Side-chain mutations in a minibinder for a polyketide cyclase/dehydrase

The target is a polyketide cyclase/dehydrase with the sequence: MRDYTVSEQAIIPHPVRRVWEVISATHRYAEWVPTVLAVTDHHGTAEIGRTYRERNKSLGPLTTRSTWTVREIEALTRRVDTGVGFAPLQDLTNVFEFEPLTRGDGSESTLMTYAVRYRLGLGPLGPLVHRIVAAGLRADMTRAMDNLADVILAEGVRP

The first template is a 64-residue minibinder with the sequence: MTDAEFEARVVEILSPYFTPFMLDVLARGIRYLKGPSPETRARRARNKALREAFGEEYERARNR

Backbone model:
Amino acid sequence: MRDYTVSEQAIIPHPVRRVWEVISATHRYAEWVPTVLAVTDHHGTAEIGRTYRERNKSLGPLTTRSTWTVREIEALTRRVDTGVGFAPLQDLTNVFEFEPLTRGDGSESTLMTYAVRYRLGLGPLGPLVHRIVAAGLRADMTRAMDNLADVILAEGVRP
Amino acid sequence: MTDAEFEARVVEILSPYFTPFMLDVLARGIRYLKGPSPETRARRARNKALREAFGEEYERARNR
Repeated sequence: MRDYTVSEQAIIPHPVRRVWEVISATHRYAEWVPTVLAVTDHHGTAEIGRTYRERNKSLGPLTTRSTWTVREIEALTRRVDTGVGFAPLQDLTNVFEFEPLTRGDGSESTLMTYAVRYRLGLGPLGPLVHRIVAAGLRADMTRAMDNLADVILAEGVRP
Repeated sequence: MTDAEFEARVVEILSPYFTPFMLDVLARGIRYLKGPSPETRARRARNKALREAFGEEYERARNR
């Protein structure tokens, strides 16, 4: 059984406080995470030790349920959640990190790092399966961060 | 064998060991390994450009 990390970065053209507000609102994941159809059994804003459940988009007409637990919160800087319901991946962990950036015109942006950690066995097939899964996760993670930027923009122009 | 046929065969063989969500991730991963989509390439180019534009200011802020 081996440990793997898949990580992507994006510059979100919004202040870190705005990005943090959306990330912290776990019930809003369906708005920006492409693989989340709905969030249920949540407790509002993320809080250490609390859980939330996702109904996840799956192959064809099927859906999958997963459960996440908030493990770490460092305000405006870092969030860590662990998830179950993702066989064959074990010890699945989402890590979100944020760093404020100032543009040349004084406007604020955020460097967001979205990382997924997991363990995977499968004997000699493990590394191959990891390569394929990582490619899929990277695509999902990149899309999610683009959507997040759009969600925040839409809030700014709403009456 | 077409790429779509290869994808379907890999998904079929692995389906007993994966949740439906992870099968979908696997299927997308196969497509991504052939090369990033034009949409993904555009996003990466934009993020690279933004990072380069912020790099000078970011380094100044950190080295004050």

All structures and effects here come from comparing computer predictions of the complex, and none is measured.

The first mutant combines Y17→R, in a binder loop, with L50→I, in helix 3. In the template, Y17 only grazes target A87 and P88, while L50 rests against target I11. The pair is predicted to be harmful. The mutant cannot be placed reliably on the target, so there are no new contacts to interpret, and either mutation could be responsible.

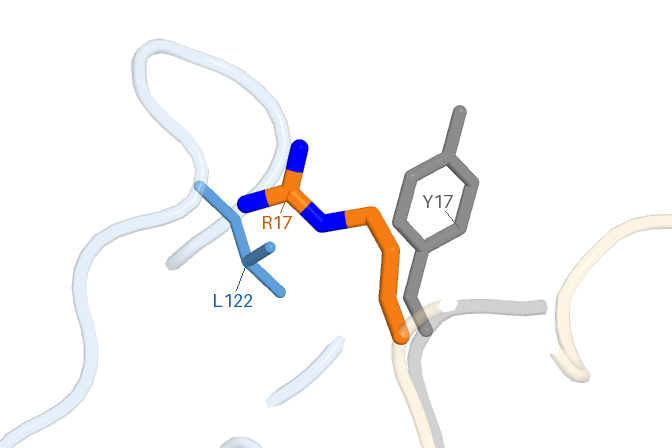
Y17→R near target L122, with the old side chain in gray, the new one in orange and the target in blue. Dashes in these pictures mark polar contacts in a single prediction; the text follows the consensus of the predictions, so the two can differ.

T19→F alters a loop residue that lies against target F86 and A87 and shares a backbone hydrogen bond with A87. The prediction is that this is harmful, and no dependable binding geometry emerges. Where two main chains approach closely enough to bond, there may be too little room for a phenyl ring.

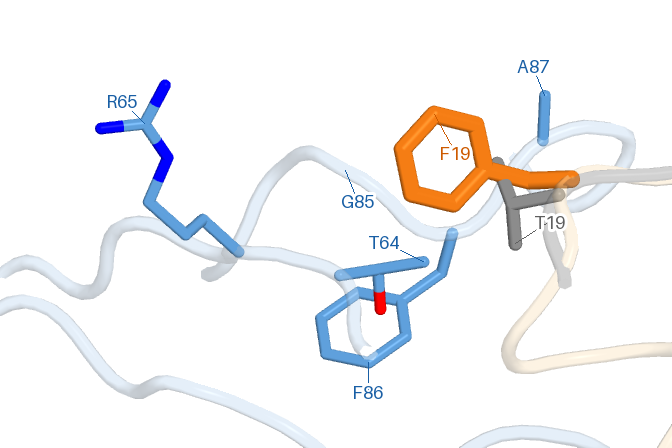
T19→F with target T64, R65, G85, F86 and A87.

In helix 2, L26→V shortens a side chain that touches I132 and V133 on a target helix. This is predicted to be very helpful, and the mutant becomes the template. V26 keeps the contact with I132 and gives up V133. Elsewhere, binder R43 and R51 no longer pack against target R143 and I11, respectively. Lost contacts do not by themselves explain so large a gain, but a smaller side chain may let the helices settle together more comfortably.

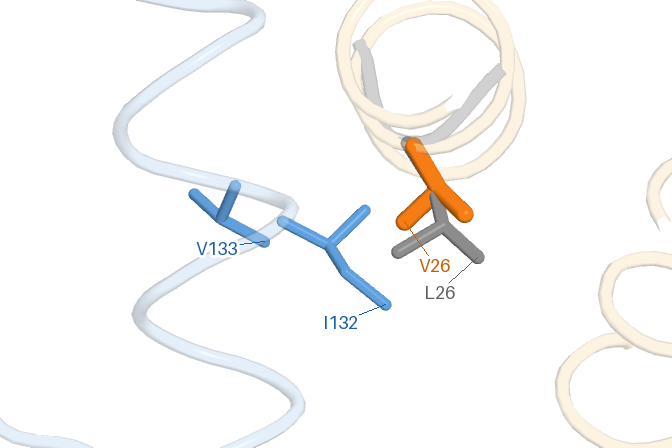
L26→V beside target I132 and V133.

V26→A trims the same side chain further where it meets target I132. It comes with E57→Q in helix 4, where the glutamate just brushes target L101 and T102. Together they are predicted to be harmless, with no advantage, and the template stands. A26 hardly reaches I132, whereas Q57 lies against L101 and T102 and hydrogen-bonds to the T102 backbone. Both mutations may be neutral, or a loss at one site may cancel a gain at the other.

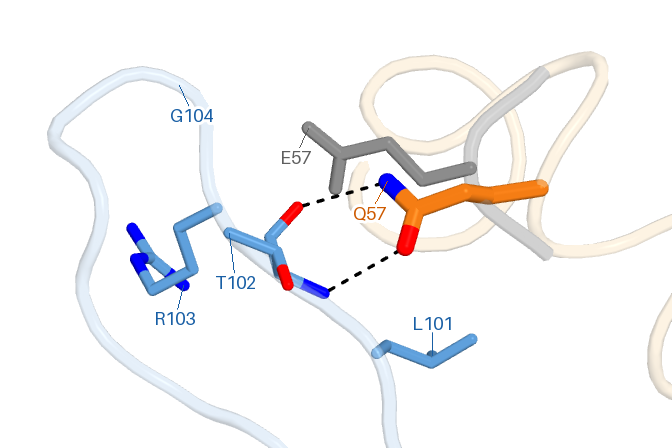
E57→Q with target L101, T102, R103 and G104.

Y58→W enlarges an aromatic residue of helix 4 that contacts target L111. The exchange makes little predicted difference and is not kept. The tryptophan meets target L101 instead, and binder R44 gains a salt bridge to target E8. Trading one leucine partner for another appears to be an even exchange.

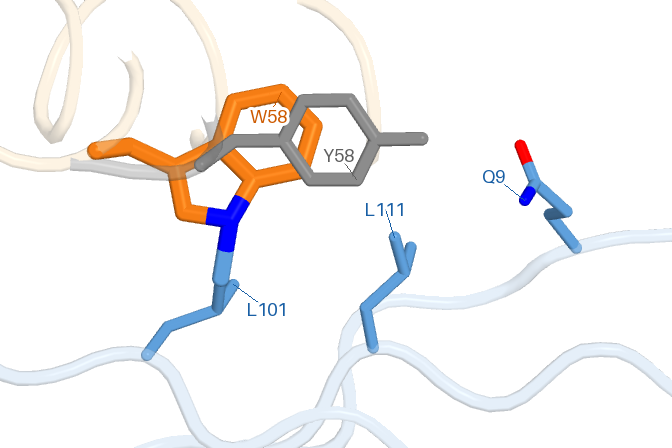
Y58→W with target Q9, L101 and L111.

The next mutant pairs D24→N with L50→D. Binder D24, in helix 2, forms a salt bridge with target K57 and touches S58 and L59, while binder L50 covers target I11. The combination is predicted to be very harmful, and it leaves the binder's position uncertain. Asparagine cannot keep the salt bridge, and aspartate would bring a charge up to a nonpolar side chain. The cost of stripping water from that charge is a plausible cause, though the two effects are not separated.

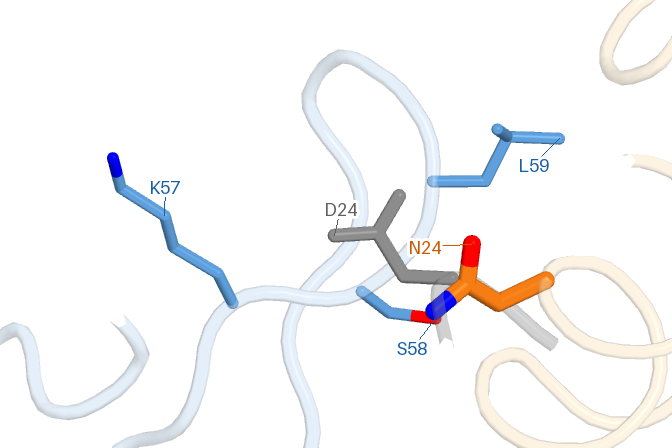
D24→N with target K57, S58 and L59.

Y17→L puts an aliphatic side chain in place of the loop tyrosine that skims target A87 and P88. On its own, this mutation is predicted to be very harmful. No trustworthy model of the complex results, and the tyrosine's faint contacts do not account for the loss. Since the mutant carrying R17 also fares poorly, the tyrosine may help to shape the binder's own loop.

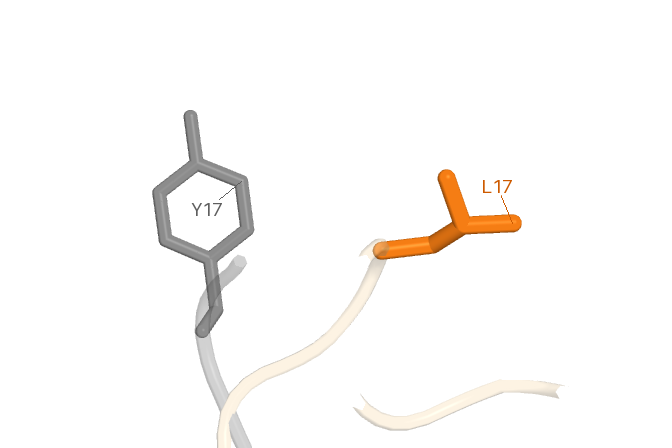
Y17→L, with the mutant laid onto the template's pose.

In helix 3, R43→I replaces an arginine that touches target T142 and sits close to the like charge of target R143. The mutation is predicted to be helpful and is carried forward. I43 lies against target T142 and D146. Binder I30 and R51 pick up contacts with target I132 and I11, and binder R44 pairs with target E8, although binder P20 and L33 lose their contacts with target L62 and A135. The likely benefit is relief of charge repulsion by a side chain that can still pack against the target helix.

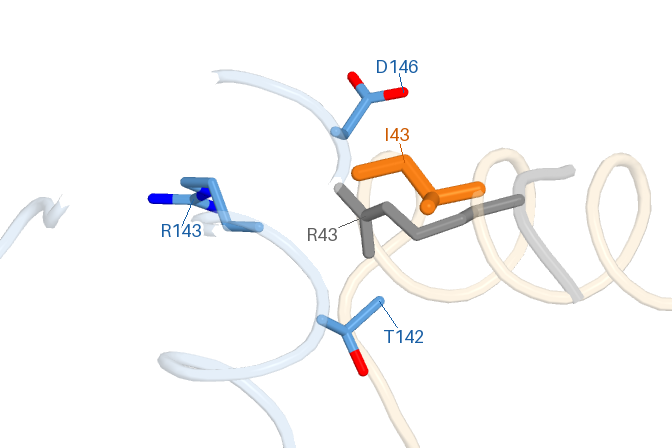
R43→I with target T142, R143 and D146.

F21→E puts a carboxylate near the start of helix 2. The phenylalanine sits among target T35, N56, T64 and F86, with its backbone hydrogen-bonded to S58 and T64. The change is predicted to be harmless but brings no gain, so F21 stays. The glutamate touches target N56, S58, T64 and F86 and forms a hydrogen bond with T64. This site is partly polar, which may allow a polar interaction to compensate for the missing ring.

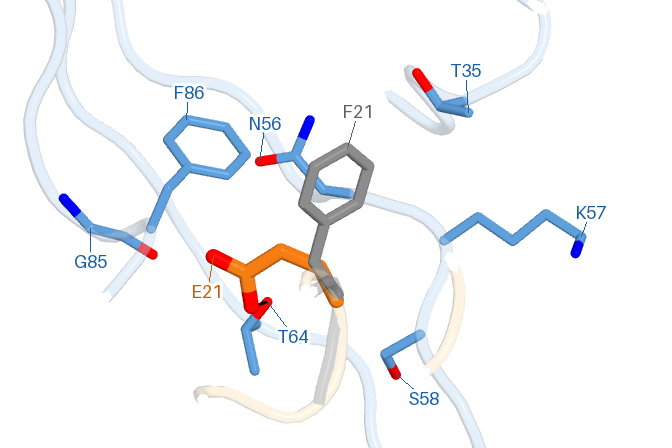
F21→E among target residues including T35, N56, S58, T64 and F86.

E39→W replaces a helix 3 glutamate that lies against target R143 and forms a salt bridge with it. Here the predicted effect is harmful. The tryptophan touches both R143 and D146 of the target, but the salt bridge is gone. Broader contact is probably poor compensation for a complementary charge on so polar a patch.

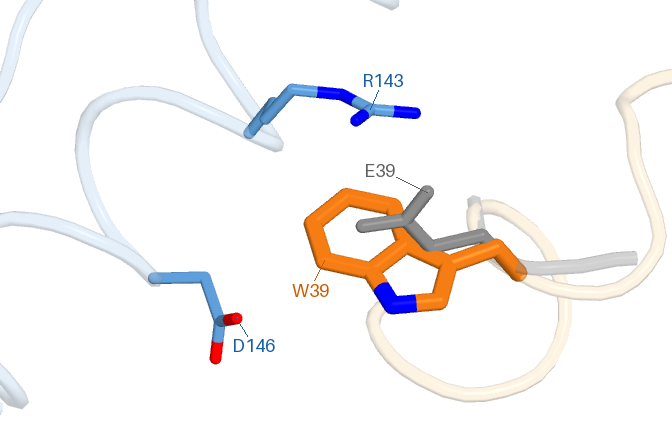
E39→W with target R143 and D146.

R44→F and N47→Q come together in helix 3, where R44 pairs with target E8 and N47 touches target A10. This mutant, predicted to be helpful, becomes the template. F44 gives up the salt bridge and makes only glancing contact with target T142. Q47 keeps A10 and adds a hydrogen bond to the backbone of target I11. Elsewhere, binder P20, R28 and L33 gain packing contacts, while V11 and I30 lose theirs. The longer reach of glutamine toward the target strand is an attractive explanation, but neither mutation is tested alone.

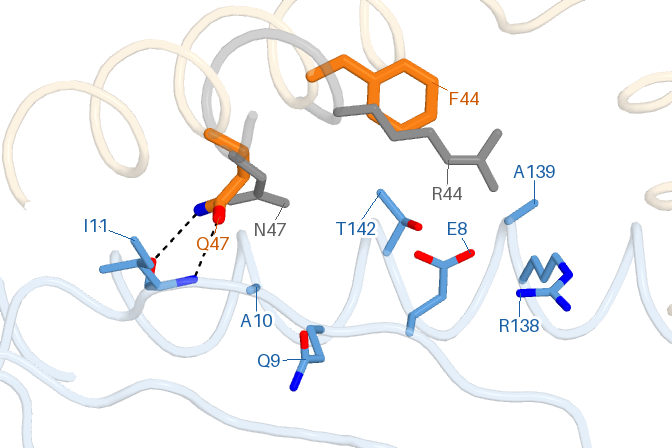
N47→Q and R44→F with target residues including E8, A10, I11 and T142.

L50→M exchanges the leucine over target I11 for a more flexible, unbranched side chain. It is predicted to be harmless, with no benefit, and the template keeps leucine. Methionine makes the same contact, which suggests that this spot does not require the exact shape of leucine.

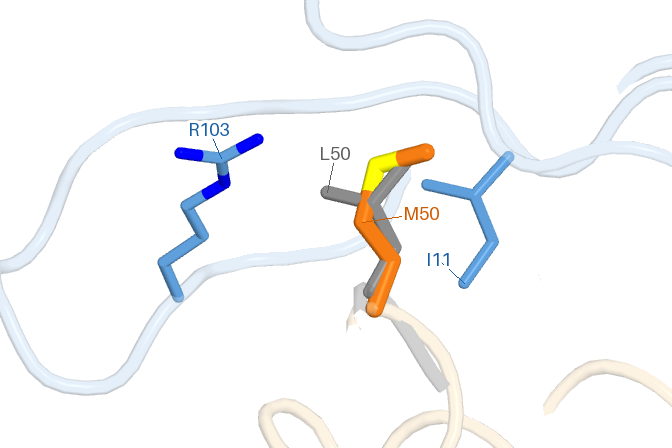
L50→M with target I11 and R103.

In helix 2, F21→I is combined with L23→F. Binder F21 occupies the site lined by target T35, N56, T64 and F86, and binder L23 touches target L59. The two are predicted to be harmful together. F23 still meets L59, but I21 loses T35 and T64, including the backbone hydrogen bond to T64. Binder P20 also loses its backbone bond to target L59 and its contact with L62, while binder T19 gains bonds to target G85 and A87. Since glutamate is tolerated at position 21, losing the ring is unlikely to be the whole cause. The branched isoleucine or the bulkier F23 may displace the main chain.

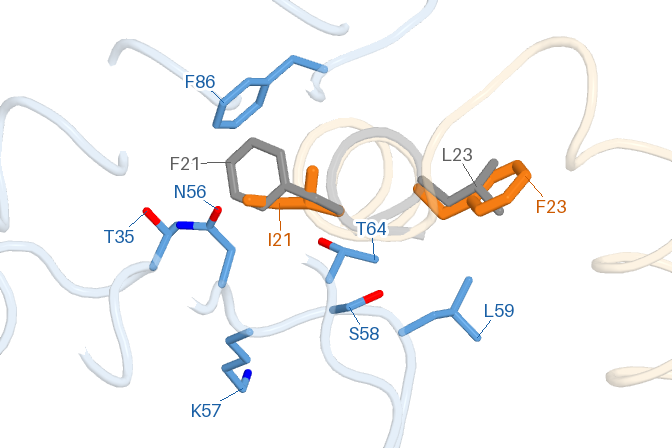
F21→I and L23→F with target residues including T35, N56, L59, T64 and F86.

R28→K preserves the positive charge of a helix 2 residue that forms a salt bridge with target D140 and lies near target K57. The predicted effect is neutral, and the mutation is not adopted. Lysine retains the bridge to D140, although binder D24 loses its own to K57. Either cation seems able to serve here.

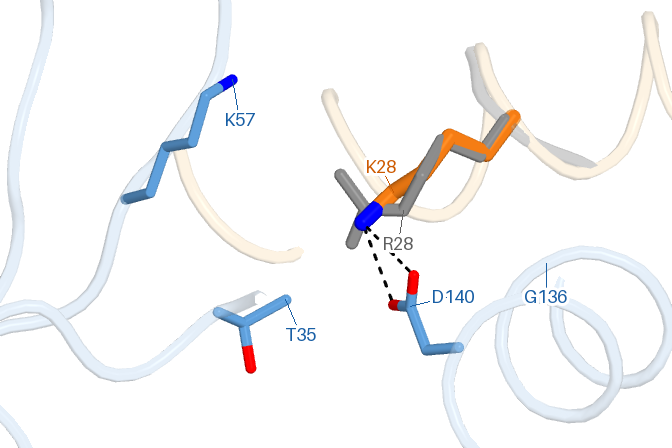
R28→K with target T35, K57, G136 and D140.

R28→Y and R51→I replace the arginine paired with target D140 and a helix 3 arginine lying against target I11. This pair is predicted to be very harmful. Y28 touches target G136, A139 and D140 without a salt bridge, and I51 touches target Q9 and I11. Toward the binder's C terminus, E57 loses target L101, A61 loses target E99, and R64 loses its salt bridge to E99. Leaving D140 without its partner may contribute, as may the loosening around helix 4, but the loss cannot be assigned to one mutation.

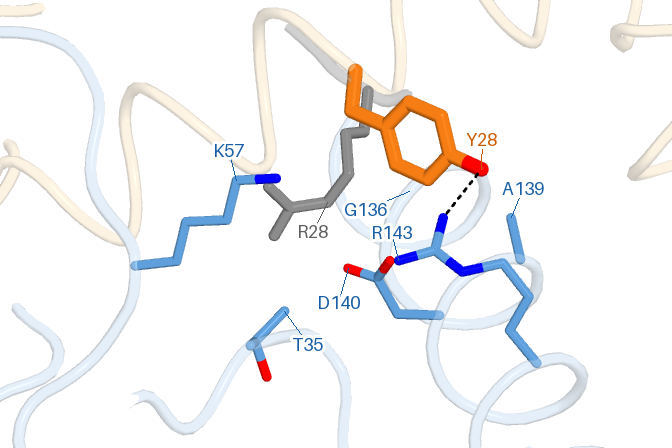
R28→Y with target residues including K57, G136, A139 and D140.

A53→I enlarges a helix 3 residue that scarcely reaches target R103. The larger side chain is predicted to be harmless but no improvement, so alanine remains. Isoleucine does make fuller contact with R103. Leaning on a flexible, charged side chain probably contributes little.

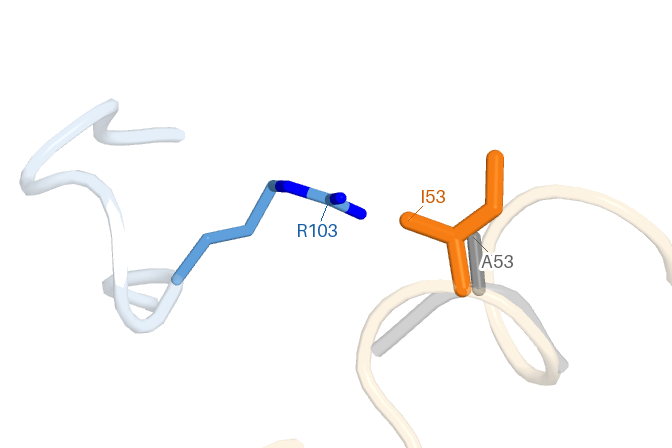
A53→I beside target R103.

D24→A and L50→A cut back the aspartate paired with target K57 and the leucine over target I11. The double truncation is predicted to be harmless, about level with the template, and is not retained. A24 loses the salt bridge but still touches target S58 and L59, and A50 still meets I11. Neither original side chain appears essential. The harm from D24→N with L50→D therefore more likely reflects what those mutations introduce than what they remove.

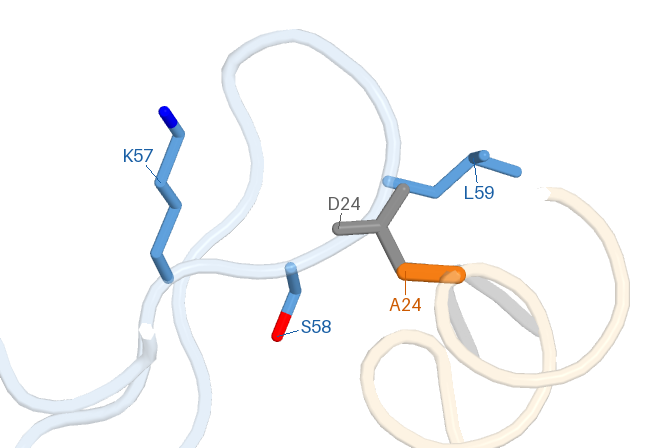
D24→A with target K57, S58 and L59.

L50→E and Y58→R place charges at two binder positions that touch target I11, with Y58 also contacting target L111. The combination is predicted to be harmful. E50 makes only marginal contact with I11, and R58 trades the tyrosine's nonpolar contacts for a salt bridge to target E99. Binder Q47 shifts its hydrogen bond from the backbone of target I11 to that of T142. The mutations are not separated, but the new polar bonds apparently fail to make up for uncovering a hydrophobic patch.

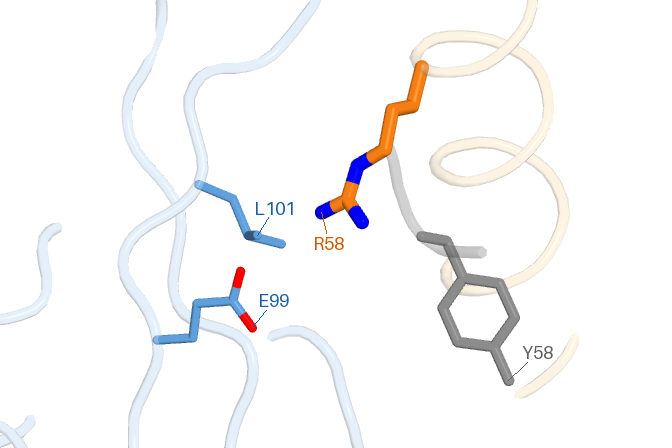
Y58→R with target E99 and L101, with the template binder laid onto the mutant's pose.

The best design of the series carries L26→V, R43→I, R44→F and N47→Q. It is predicted to be far better than the first template, and its interface is modelled with confidence. Its sequence is: MTDAEFEARVVEILSPYFTPFMLDVVARGIRYLKGPSPETRAIFARQKALREAFGEEYERARNR

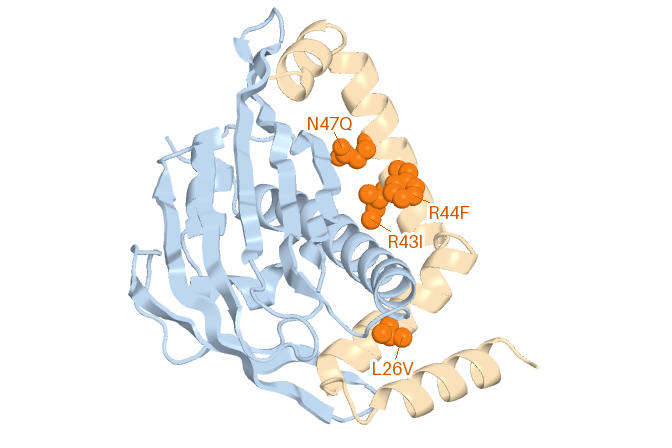
The whole final complex, with the target in pale blue, the binder in pale orange and the side chains that differ from the start as orange spheres.

The predictions favor a binder whose loop and helix 2 cover the target's F86 to L89 loop and the helix around I132 with mostly nonpolar side chains, here F18, M22, V25, V26 and L33. Backbone hydrogen bonds from binder T19, P20 and F21 appear to hold this segment in place. Position 26 does better with a side chain smaller than leucine, and position 21 accepts phenylalanine or glutamate. Y17 and T19 are best left alone, even though Y17 has so little contact with the target, and isoleucine at 21 together with phenylalanine at 23 is best avoided.

Along the charged stretch of the target helix, the predictions favor arginine or lysine at binder position 28, facing target D140. Near target R143, they prefer glutamate to tryptophan at position 39, although that salt bridge is not evident in the final model, and uncharged isoleucine to arginine at position 43.

On the target's strands, the favored binder has glutamine at 47, reaching the backbone of target I11, in company with phenylalanine at 44. Binder L50, F54 and Y58 cover the patch formed by target I11, L101 and L111. Position 50 tolerates methionine, or alanine alongside A24, and position 58 tolerates tryptophan. Every mutant that puts a charge at 50 or 58 is predicted to be harmful, though each carries two mutations, so the safer choice over this patch is an uncharged, hydrophobic side chain.